A tryptophan in a surface loop marks this site on a glycosyltransferase from Nitrospinaceae, with nonpolar and charged residues nearby. The binder is a nanobody, numbered sequentially along its chain, as is the target. All structures and binding effects here are computed estimates that no experiment has tested.

Target: MSRTNPKAIIIFARNPVPGEVKTRLQSKWDADTVCRIYEAFLEDARLQLMELENVDCFVSIHSSQGADYFDRFKSCGFNVVEQEGVDLGQRMHQAFAKRFSEGYENVVIIGSDSPTLPIEYLRTALESRSDLVLGPSTDGGYYLIGMSGNVTDVFEGVDWGTDRVLFSTLEKVKECGASLTLLPPWYDVDTPQDLLFLETHLGLMEHAGLKGGKTTKSVIEKLNL

Starting nanobody: QVQLQESGGGLVQPGGSLRLSCAASGSISSRLAVGWYRQAPGKQREPVAISYAGGSIEYAEPVKGRFTISRDNAQNKVYLQMNSLKPEDTAVYYCWLDFRVFDDDSWGQGTQVTVSS

Structure prediction before any mutation:
Amino acid sequence: MSRTNPKAIIIFARNPVPGEVKTRLQSKWDADTVCRIYEAFLEDARLQLMELENVDCFVSIHSSQGADYFDRFKSCGFNVVEQEGVDLGQRMHQAFAKRFSEGYENVVIIGSDSPTLPIEYLRTALESRSDLVLGPSTDGGYYLIGMSGNVTDVFEGVDWGTDRVLFSTLEKVKECGASLTLLPPWYDVDTPQDLLFLETHLGLMEHAGLKGGKTTKSVIEKLNL
Amino acid sequence: QVQLQESGGGLVQPGGSLRLSCAASGSISSRLAVGWYRQAPGKQREPVAISYAGGSIEYAEPVKGRFTISRDNAQNKVYLQMNSLKPEDTAVYYCWLDFRVFDDDSWGQGTQVTVSS
Repeated sequence: MSRTNPKAIIIFARNPVPGEVKTRLQSKWDADTVCRIYEAFLEDARLQLMELENVDCFVSIHSSQGADYFDRFKSCGFNVVEQEGVDLGQRMHQAFAKRFSEGYENVVIIGSDSPTLPIEYLRTALESRSDLVLGPSTDGGYYLIGMSGNVTDVFEGVDWGTDRVLFSTLEKVKECGASLTLLPPWYDVDTPQDLLFLETHLGLMEHAGLKGGKTTKSVIEKLNL
Repeated sequence: QVQLQESGGGLVQPGGSLRLSCAASGSISSRLAVGWYRQAPGKQREPVAISYAGGSIEYAEPVKGRFTISRDNAQNKVYLQMNSLKPEDTAVYYCWLDFRVFDDDSWGQGTQVTVSS
């Protein structure tokens, strides 16, 4: 792969396989329906990232199997790569390290669970000169992490299976003295209650003339929330 | 990553009981969502019982009133007490642990439960 722009943005995603994505939504909908919701999140993220200028886009897939679903990303100029590492922290570290070794000056990783995320947050992250950029999620993690210049390792020793991830990250930032750009908090969509909120939020965004989430809105309207 | 190992499955007659156990290699706090899923032959994996962070518990409708999820944080274990078992409960049962970043999670290897005469 060949670097074209000075900045990189990476969406961390899973291969959309029924029963393997967004499984907390399966308390109300079957696995095929839940998979279509996740695909809608991915499609809206793809469209949003395509609006960014002067950035190379990546999708980094957590999968042991082929992922031809992401051919649609590749056909739009996305770099399709696989996540490497034994835990989430190592996978993020490796993604940053690889992009910096390729000569990128700013690297941003985002999740795939926030279809309402304002594009301005992505732009702010990509323009930051801080060592670290964080977008905190309301459930105690983060929806975005970015770095400029070099890897700032805030991943070692973090227990990814807890609601203390953001707290542990703060402790790492203090220990290394990293400069920080902090984005506003935002929500991930994980539960049926989150989908109810999401449906209304998308309707309000449309009424207010804000863009985004069109594929997601179309899919969830069919679910009679 | 936390490793999960299930035990306690087996063959049981209709109306019988089994208690599944899931041992975790790391701390299971009340602040984690933990649960049990099952997969019958030829079907998709489905949730059975989830104990959410904050203490709320959700059961799938077919098992409500018959199954009880519990946890022992001191021993890093999660249990599923299954009473009044029916043939349709026959499945591989998986322990599950939710992670808070980028929709990551951890699964056990599964334990077989077979309910037949």

Each round mutates the current lead, which at first is the starting nanobody.

True or false: Asp103Gly, in CDR3, strengthens predicted binding? True, and it becomes the current lead. The aspartate sits near target Asp113 and Asp190, so removing its charge probably relieves repulsion. Glycine makes a backbone hydrogen bond to target Asp113, and binder Tyr52 gains contact with target Arg24.

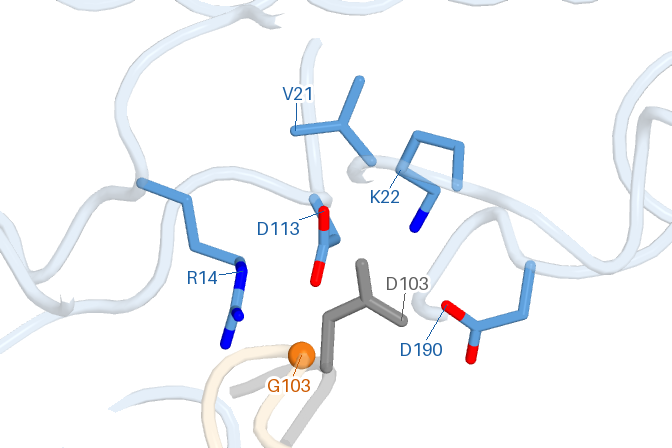
Asp103Gly near target Arg14, Asp113 and Asp190, with the old side chain gray, the new one orange and target residues blue. In every panel, a dashed line is a polar contact in that particular model; the description keeps to bonds found in a majority of the models.

Is Arg31Val, in CDR1, likely to hurt the interaction? No, it is predicted to help, and it is kept. Arginine's salt bridge with target Asp163 gives way to valine resting against target Gly161. Binder Arg100 gains a hydrogen bond to the backbone of target Thr162, while binder Tyr52 leaves target Arg24. A compact side chain may let the nanobody settle closer against this loop.

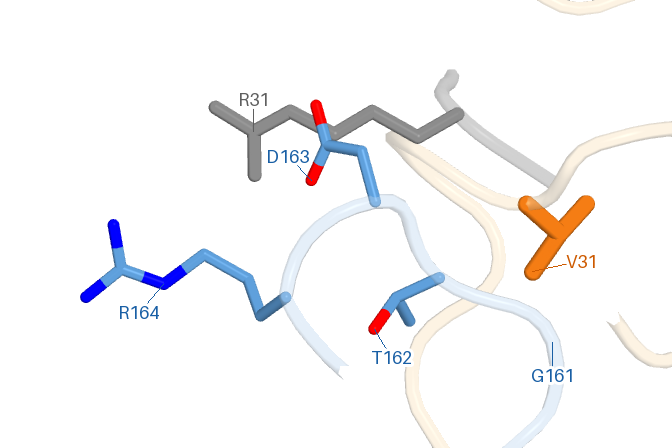
Arg31Val beside target Gly161, Thr162, Asp163 and Arg164.

Does Arg100Phe/Phe102His, in CDR3, bind more tightly or more loosely than the current lead? Far more loosely, by prediction, so the pair is dropped. In the lead, Arg100 hydrogen-bonds to the backbones of target Asp139, Trp160 and Thr162. Phe102 fills a largely nonpolar pocket formed by target Phe12, Met92, Ile109, Ile110, Gly111, Tyr142, Tyr143 and Ile145. The variant cannot be placed reliably, and either mutation could be responsible.

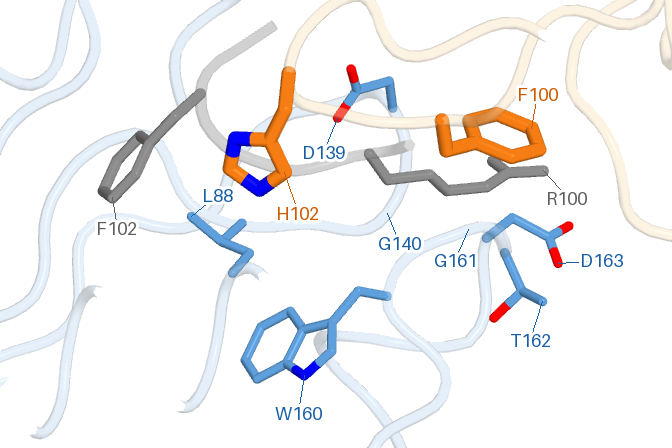
Arg100Phe/Phe102His with target Leu88, Asp139 and Trp160 through Asp163.

Which is expected to bind more strongly, Asp104Val or the current lead? The lead, by a wide margin, and it stays. This CDR3 aspartate forms salt bridges with target Arg14 and Arg91 and touches target Leu88. With valine, no dependable binding arrangement emerges, probably because both arginines lose their countercharge.

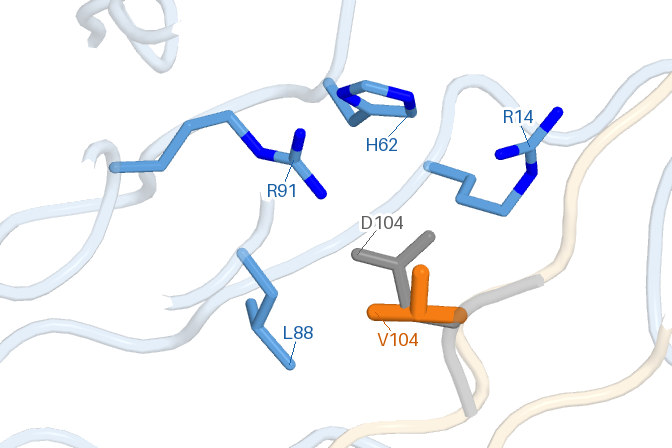
Asp104Val among target Arg14, His62, Leu88 and Arg91.

Does Ser30Gly, in CDR1, compromise recognition? No, modeled recognition improves, and the mutation carries forward. Serine only grazes target Gly161 through Asp163, whereas glycine forms a backbone-to-backbone hydrogen bond with target Asp163. Its flexibility may allow the closer approach. Binder Tyr52 also returns to target Arg24.

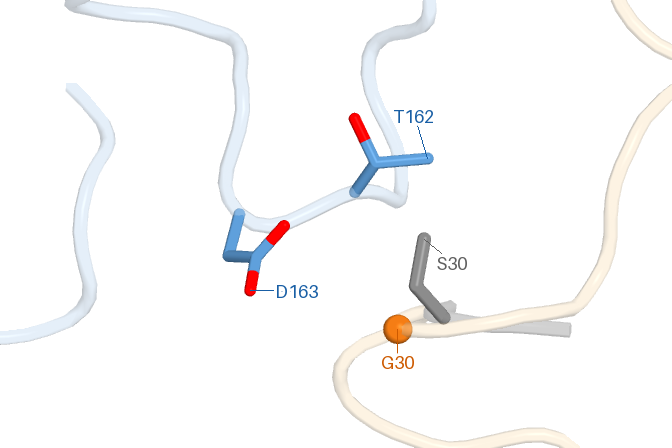
Ser30Gly next to target Thr162 and Asp163.

True or false: Phe99Lys/Arg100Asp, in CDR3, would outperform the current lead? False, it is predicted to fall far short and is discarded. Phe99 lies against target Trp160, and Arg100 contacts target Asp139 and Asp163 alongside its hydrogen bonds. The variant finds no convincing placement. Losing an aromatic contact and bringing a negative charge near two aspartates are both plausible causes.

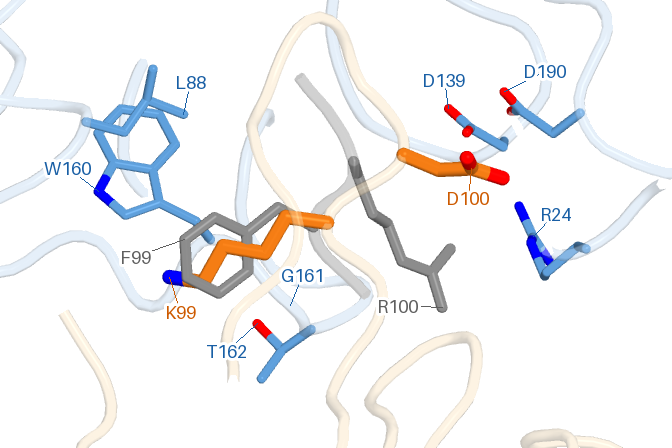
Phe99Lys/Arg100Asp laid onto the earlier design's pose, with target Arg24, Asp139, Trp160 and Asp190.

True or false: Arg100Asn/Gly103Arg, in CDR3, strengthens binding? False, predicted binding is much weaker, and the lead stands. Asparagine hydrogen-bonds to the backbones of target Asp139, Gly161 and Thr162, but the bond with target Trp160 and the contact with target Asp163 disappear. Arg103 keeps glycine's backbone bond, by now to target Arg14, and adds salt bridges with target Asp139, Asp188 and Asp190, though it sits near the like charge of target Arg24. The new salt bridges do not rescue the pair, and the blame cannot be divided.

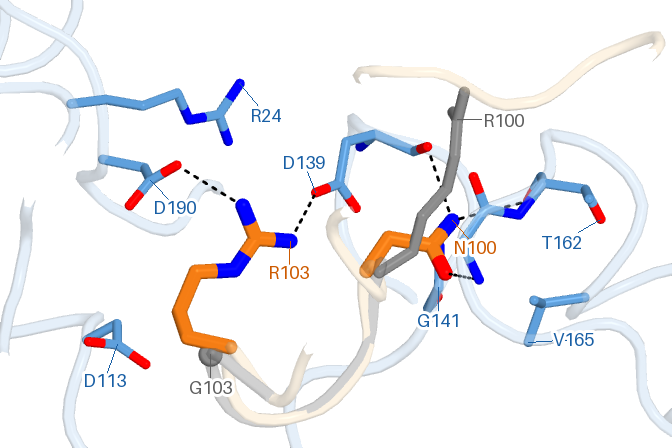
Arg100Asn/Gly103Arg with target Arg24, Asp113, Asp139, Thr162 and Asp190.

Is Phe102Leu likely to hurt the interaction? Yes, the model has it hurting badly, so it is rejected. Leucine still reaches much of the pocket but loses target Tyr142, Tyr143 and Ile145. Binder Gln1 also loses its hydrogen bond to the backbone of target Leu88, and binder Arg100 leaves target Gly140. Being nonpolar seems insufficient here without the size and flat shape of the ring.

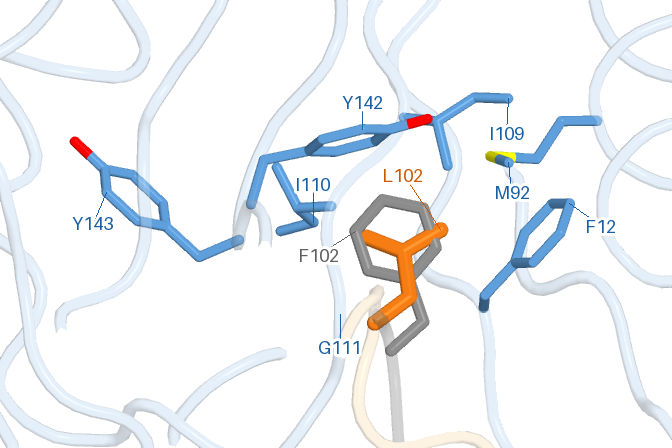
Phe102Leu with target Phe12, Met92, Ile109, Tyr142 and Tyr143.

Does Phe102Leu/Asp105Ala bind more tightly or more loosely than the current lead? Much more loosely in the prediction, and neither mutation is kept. Besides shrinking the pocket residue, the pair removes a salt bridge between CDR3 and target Arg14, and no trustworthy complex results. Leucine alone is already very costly, so alanine's share is unclear.

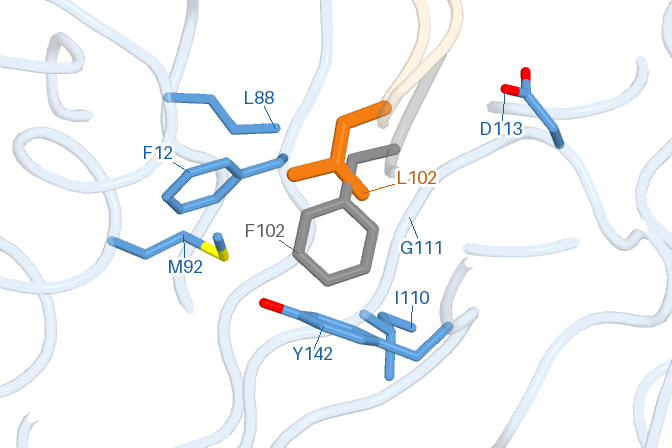
Phe102Leu with target Phe12, Leu88, Met92 and Tyr142.

Which should bind more strongly, Val101Ile or the current lead? The lead is predicted to be far stronger and remains in place. This CDR3 valine nestles among target Leu88, Met92, Tyr142 and Trp160. Isoleucine retains only Leu88 of these and picks up target Gly141. Binder Arg100 loses its backbone bond with target Trp160, and binder Phe102 loses target Ile145. One extra carbon apparently unsettles the neighbors in a tight space.

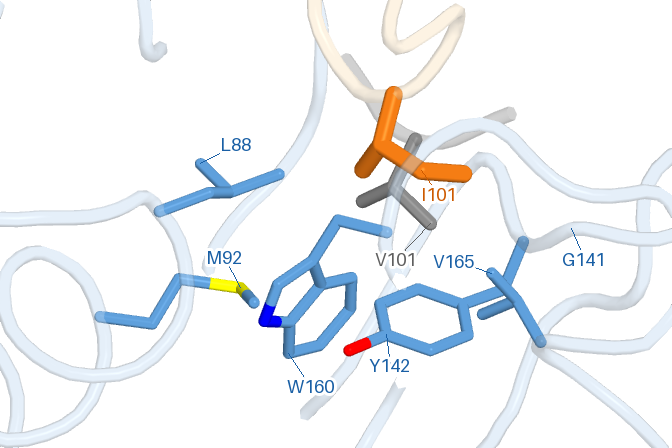
Val101Ile among target Leu88, Met92, Gly141, Tyr142 and Trp160.

Does Leu32Lys/Glu58Asp, in CDR1 and CDR2, compromise recognition? No, computed recognition improves, and both mutations join the lead. Lysine keeps leucine's backbone bond with target Gly161 and adds salt bridges to target Asp139 and Asp190, despite the nearby positive charge of target Arg24. Binder Arg100 gains a hydrogen bond to the backbone of target Gly161. Position 58 only brushes target Ser27 either way, so lysine is the likelier contributor, though it is not tested alone.

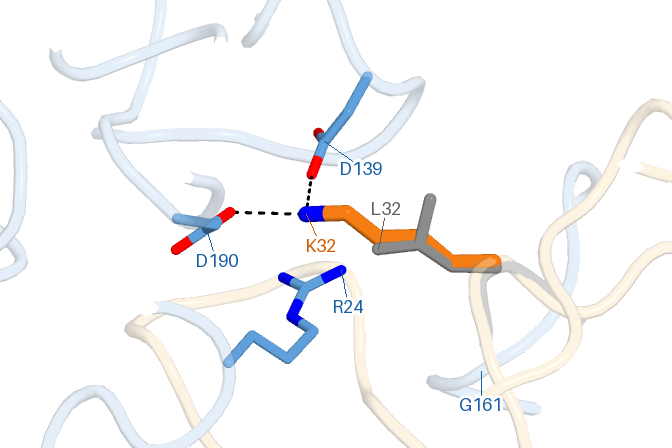
Leu32Lys with target Arg24, Asp139, Gly161 and Asp190.

True or false: Phe102Lys would outperform the current lead? False, it is expected to do far worse and is set aside. The ring's pocket contacts give way to a complex that cannot be modeled with confidence. A flexible, charged side chain is presumably a poor substitute in these nonpolar surroundings.

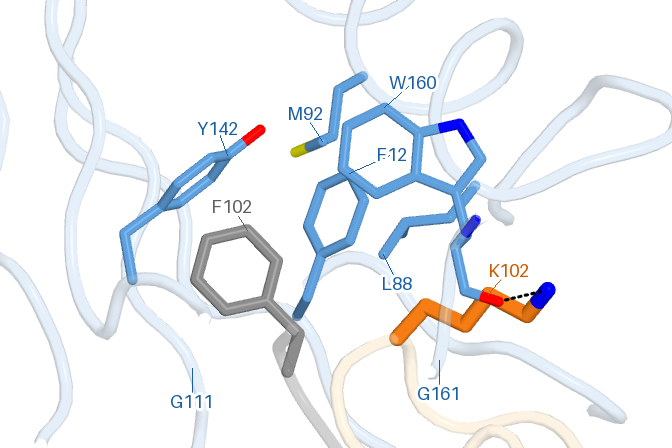
Phe102Lys with target Phe12, Leu88, Met92 and Tyr142.

True or false: Asp98Gly/Asp105Glu, in CDR3, strengthens binding? True in the model, and the pair is adopted. Asp98 has a salt bridge with target Arg24 but lies near target Asp190, while glycine merely skims target Gly161. Glu105 preserves the salt bridge with target Arg14. Binder Tyr52 gains target Thr191, and binder Lys32 loses its bridge to target Asp190. Less repulsion or a more flexible loop could help, but the contacts do not settle the cause.

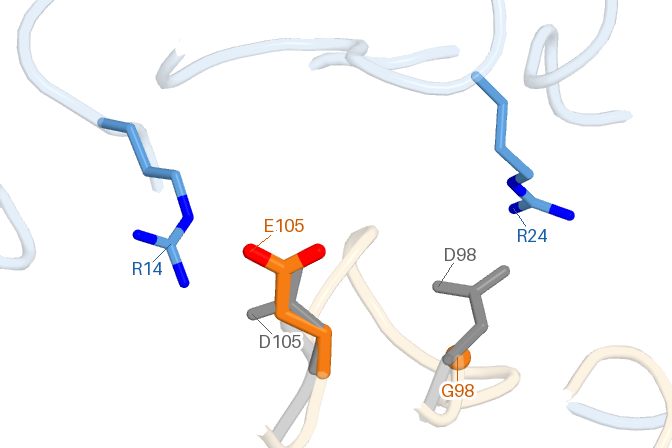
Asp98Gly/Asp105Glu with target Arg14 and Arg24.

Is Phe99Leu likely to hurt the interaction? Yes, predicted binding weakens, so phenylalanine stays. Both side chains touch target Leu88 and Trp160. With leucine, however, binder Arg100 no longer presses against target Asp139 and Gly140, and binder Phe102 loses target Ile145. The ring may help hold the rest of CDR3 in position.

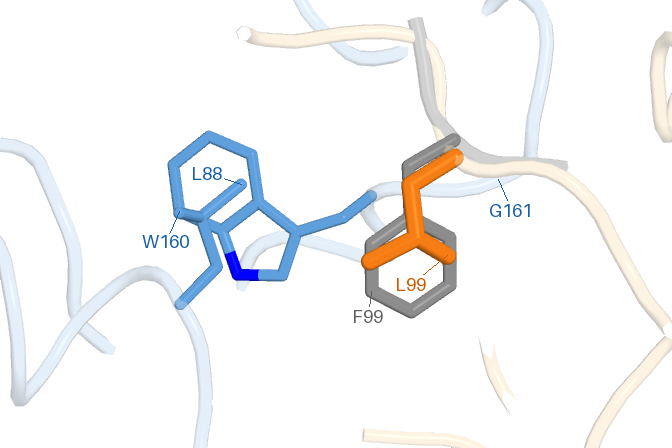
Phe99Leu beside target Leu88, Trp160 and Gly161.

Does Ser27Thr/Phe102Tyr bind more tightly or more loosely than the current lead? More loosely, as modeled, and it is not retained. CDR1 position 27 hardly meets target Thr162 before or after. Tyrosine adds a hydrogen bond to the backbone of target Ile109 but loses target Tyr142 and Ile145, while binder Val101 loses target Met92. The hydroxyl may shift the ring in its pocket, although an effect of threonine cannot be excluded.

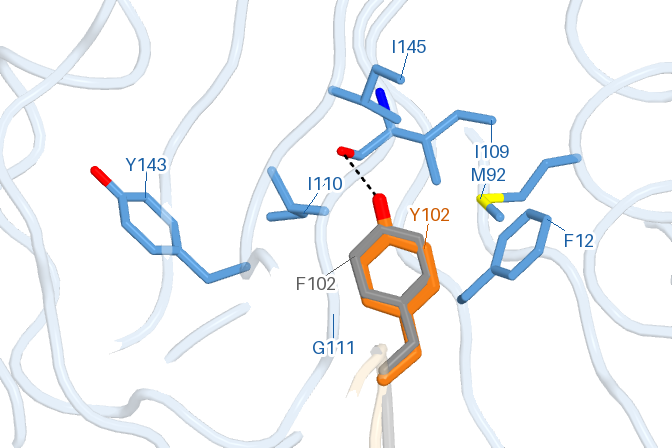
Phe102Tyr with target Phe12, Met92, Ile109, Tyr143 and Ile145.

Which is expected to bind more strongly, Val31Thr/Leu97Tyr or the current lead? The lead, by far, so it is unchanged. Valine rests on target Gly161 and Thr162, whereas threonine barely reaches Gly161. In CDR3, leucine's faint contact with that glycine gives way to a tyrosine with no steady partner. Binder Lys32 regains its bridge to target Asp190, but binder Gln1 loses its bond to target Leu88 and binder Val101 loses target Met92. Either mutation could be behind these shifts.

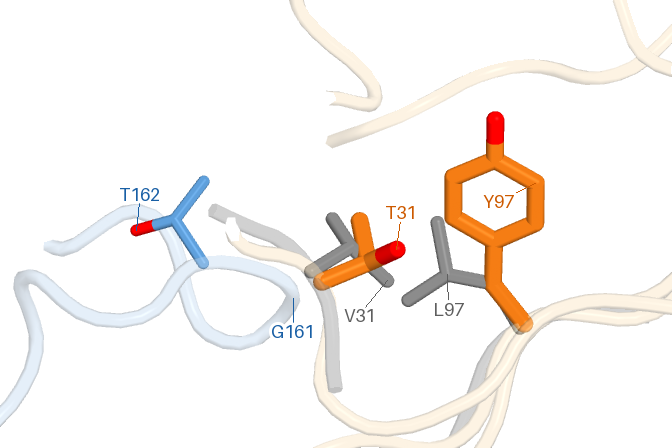
Val31Thr/Leu97Tyr near target Gly161 and Thr162.

The best design overall carries Ser30Gly/Arg31Val/Leu32Lys/Glu58Asp/Asp98Gly/Asp103Gly/Asp105Glu. It is predicted to bind far better than the starting nanobody, with a confidently modeled interface.

Final nanobody: QVQLQESGGGLVQPGGSLRLSCAASGSISGVKAVGWYRQAPGKQREPVAISYAGGSIDYAEPVKGRFTISRDNAQNKVYLQMNSLKPEDTAVYYCWLGFRVFGDESWGQGTQVTVSS

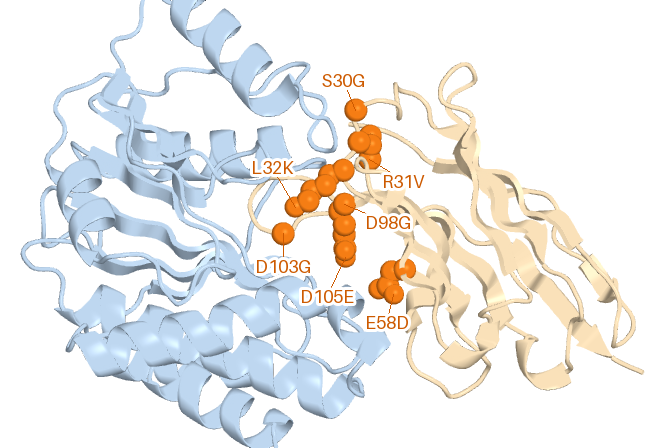
The whole final complex, with the target pale blue, the binder pale orange and side chains that differ from the start as orange spheres.

For this target, the predictions favor an interface built around CDR3: phenylalanine at binder position 102 in the nonpolar pocket, a compact valine at 101, and an aromatic ring at 99 against target Trp160. They favor acidic side chains at 104, facing target Arg14 and Arg91, and at 105, facing Arg14. Arginine at 100 bonds extensively to the target's backbone, though its replacements are tested only in pairs. In CDR1, they favor glycine at 30, valine at 31 and probably lysine at 32, close along the target loop from Gly161 to Asp163.

The predictions argue against a negative charge at binder position 103, where glycine serves well, a smaller or polar residue at 102, extra bulk at 101 and loss of the charge at 104. Added salt bridges or hydrogen bonds do not appear to make up for a disturbed CDR3 fit.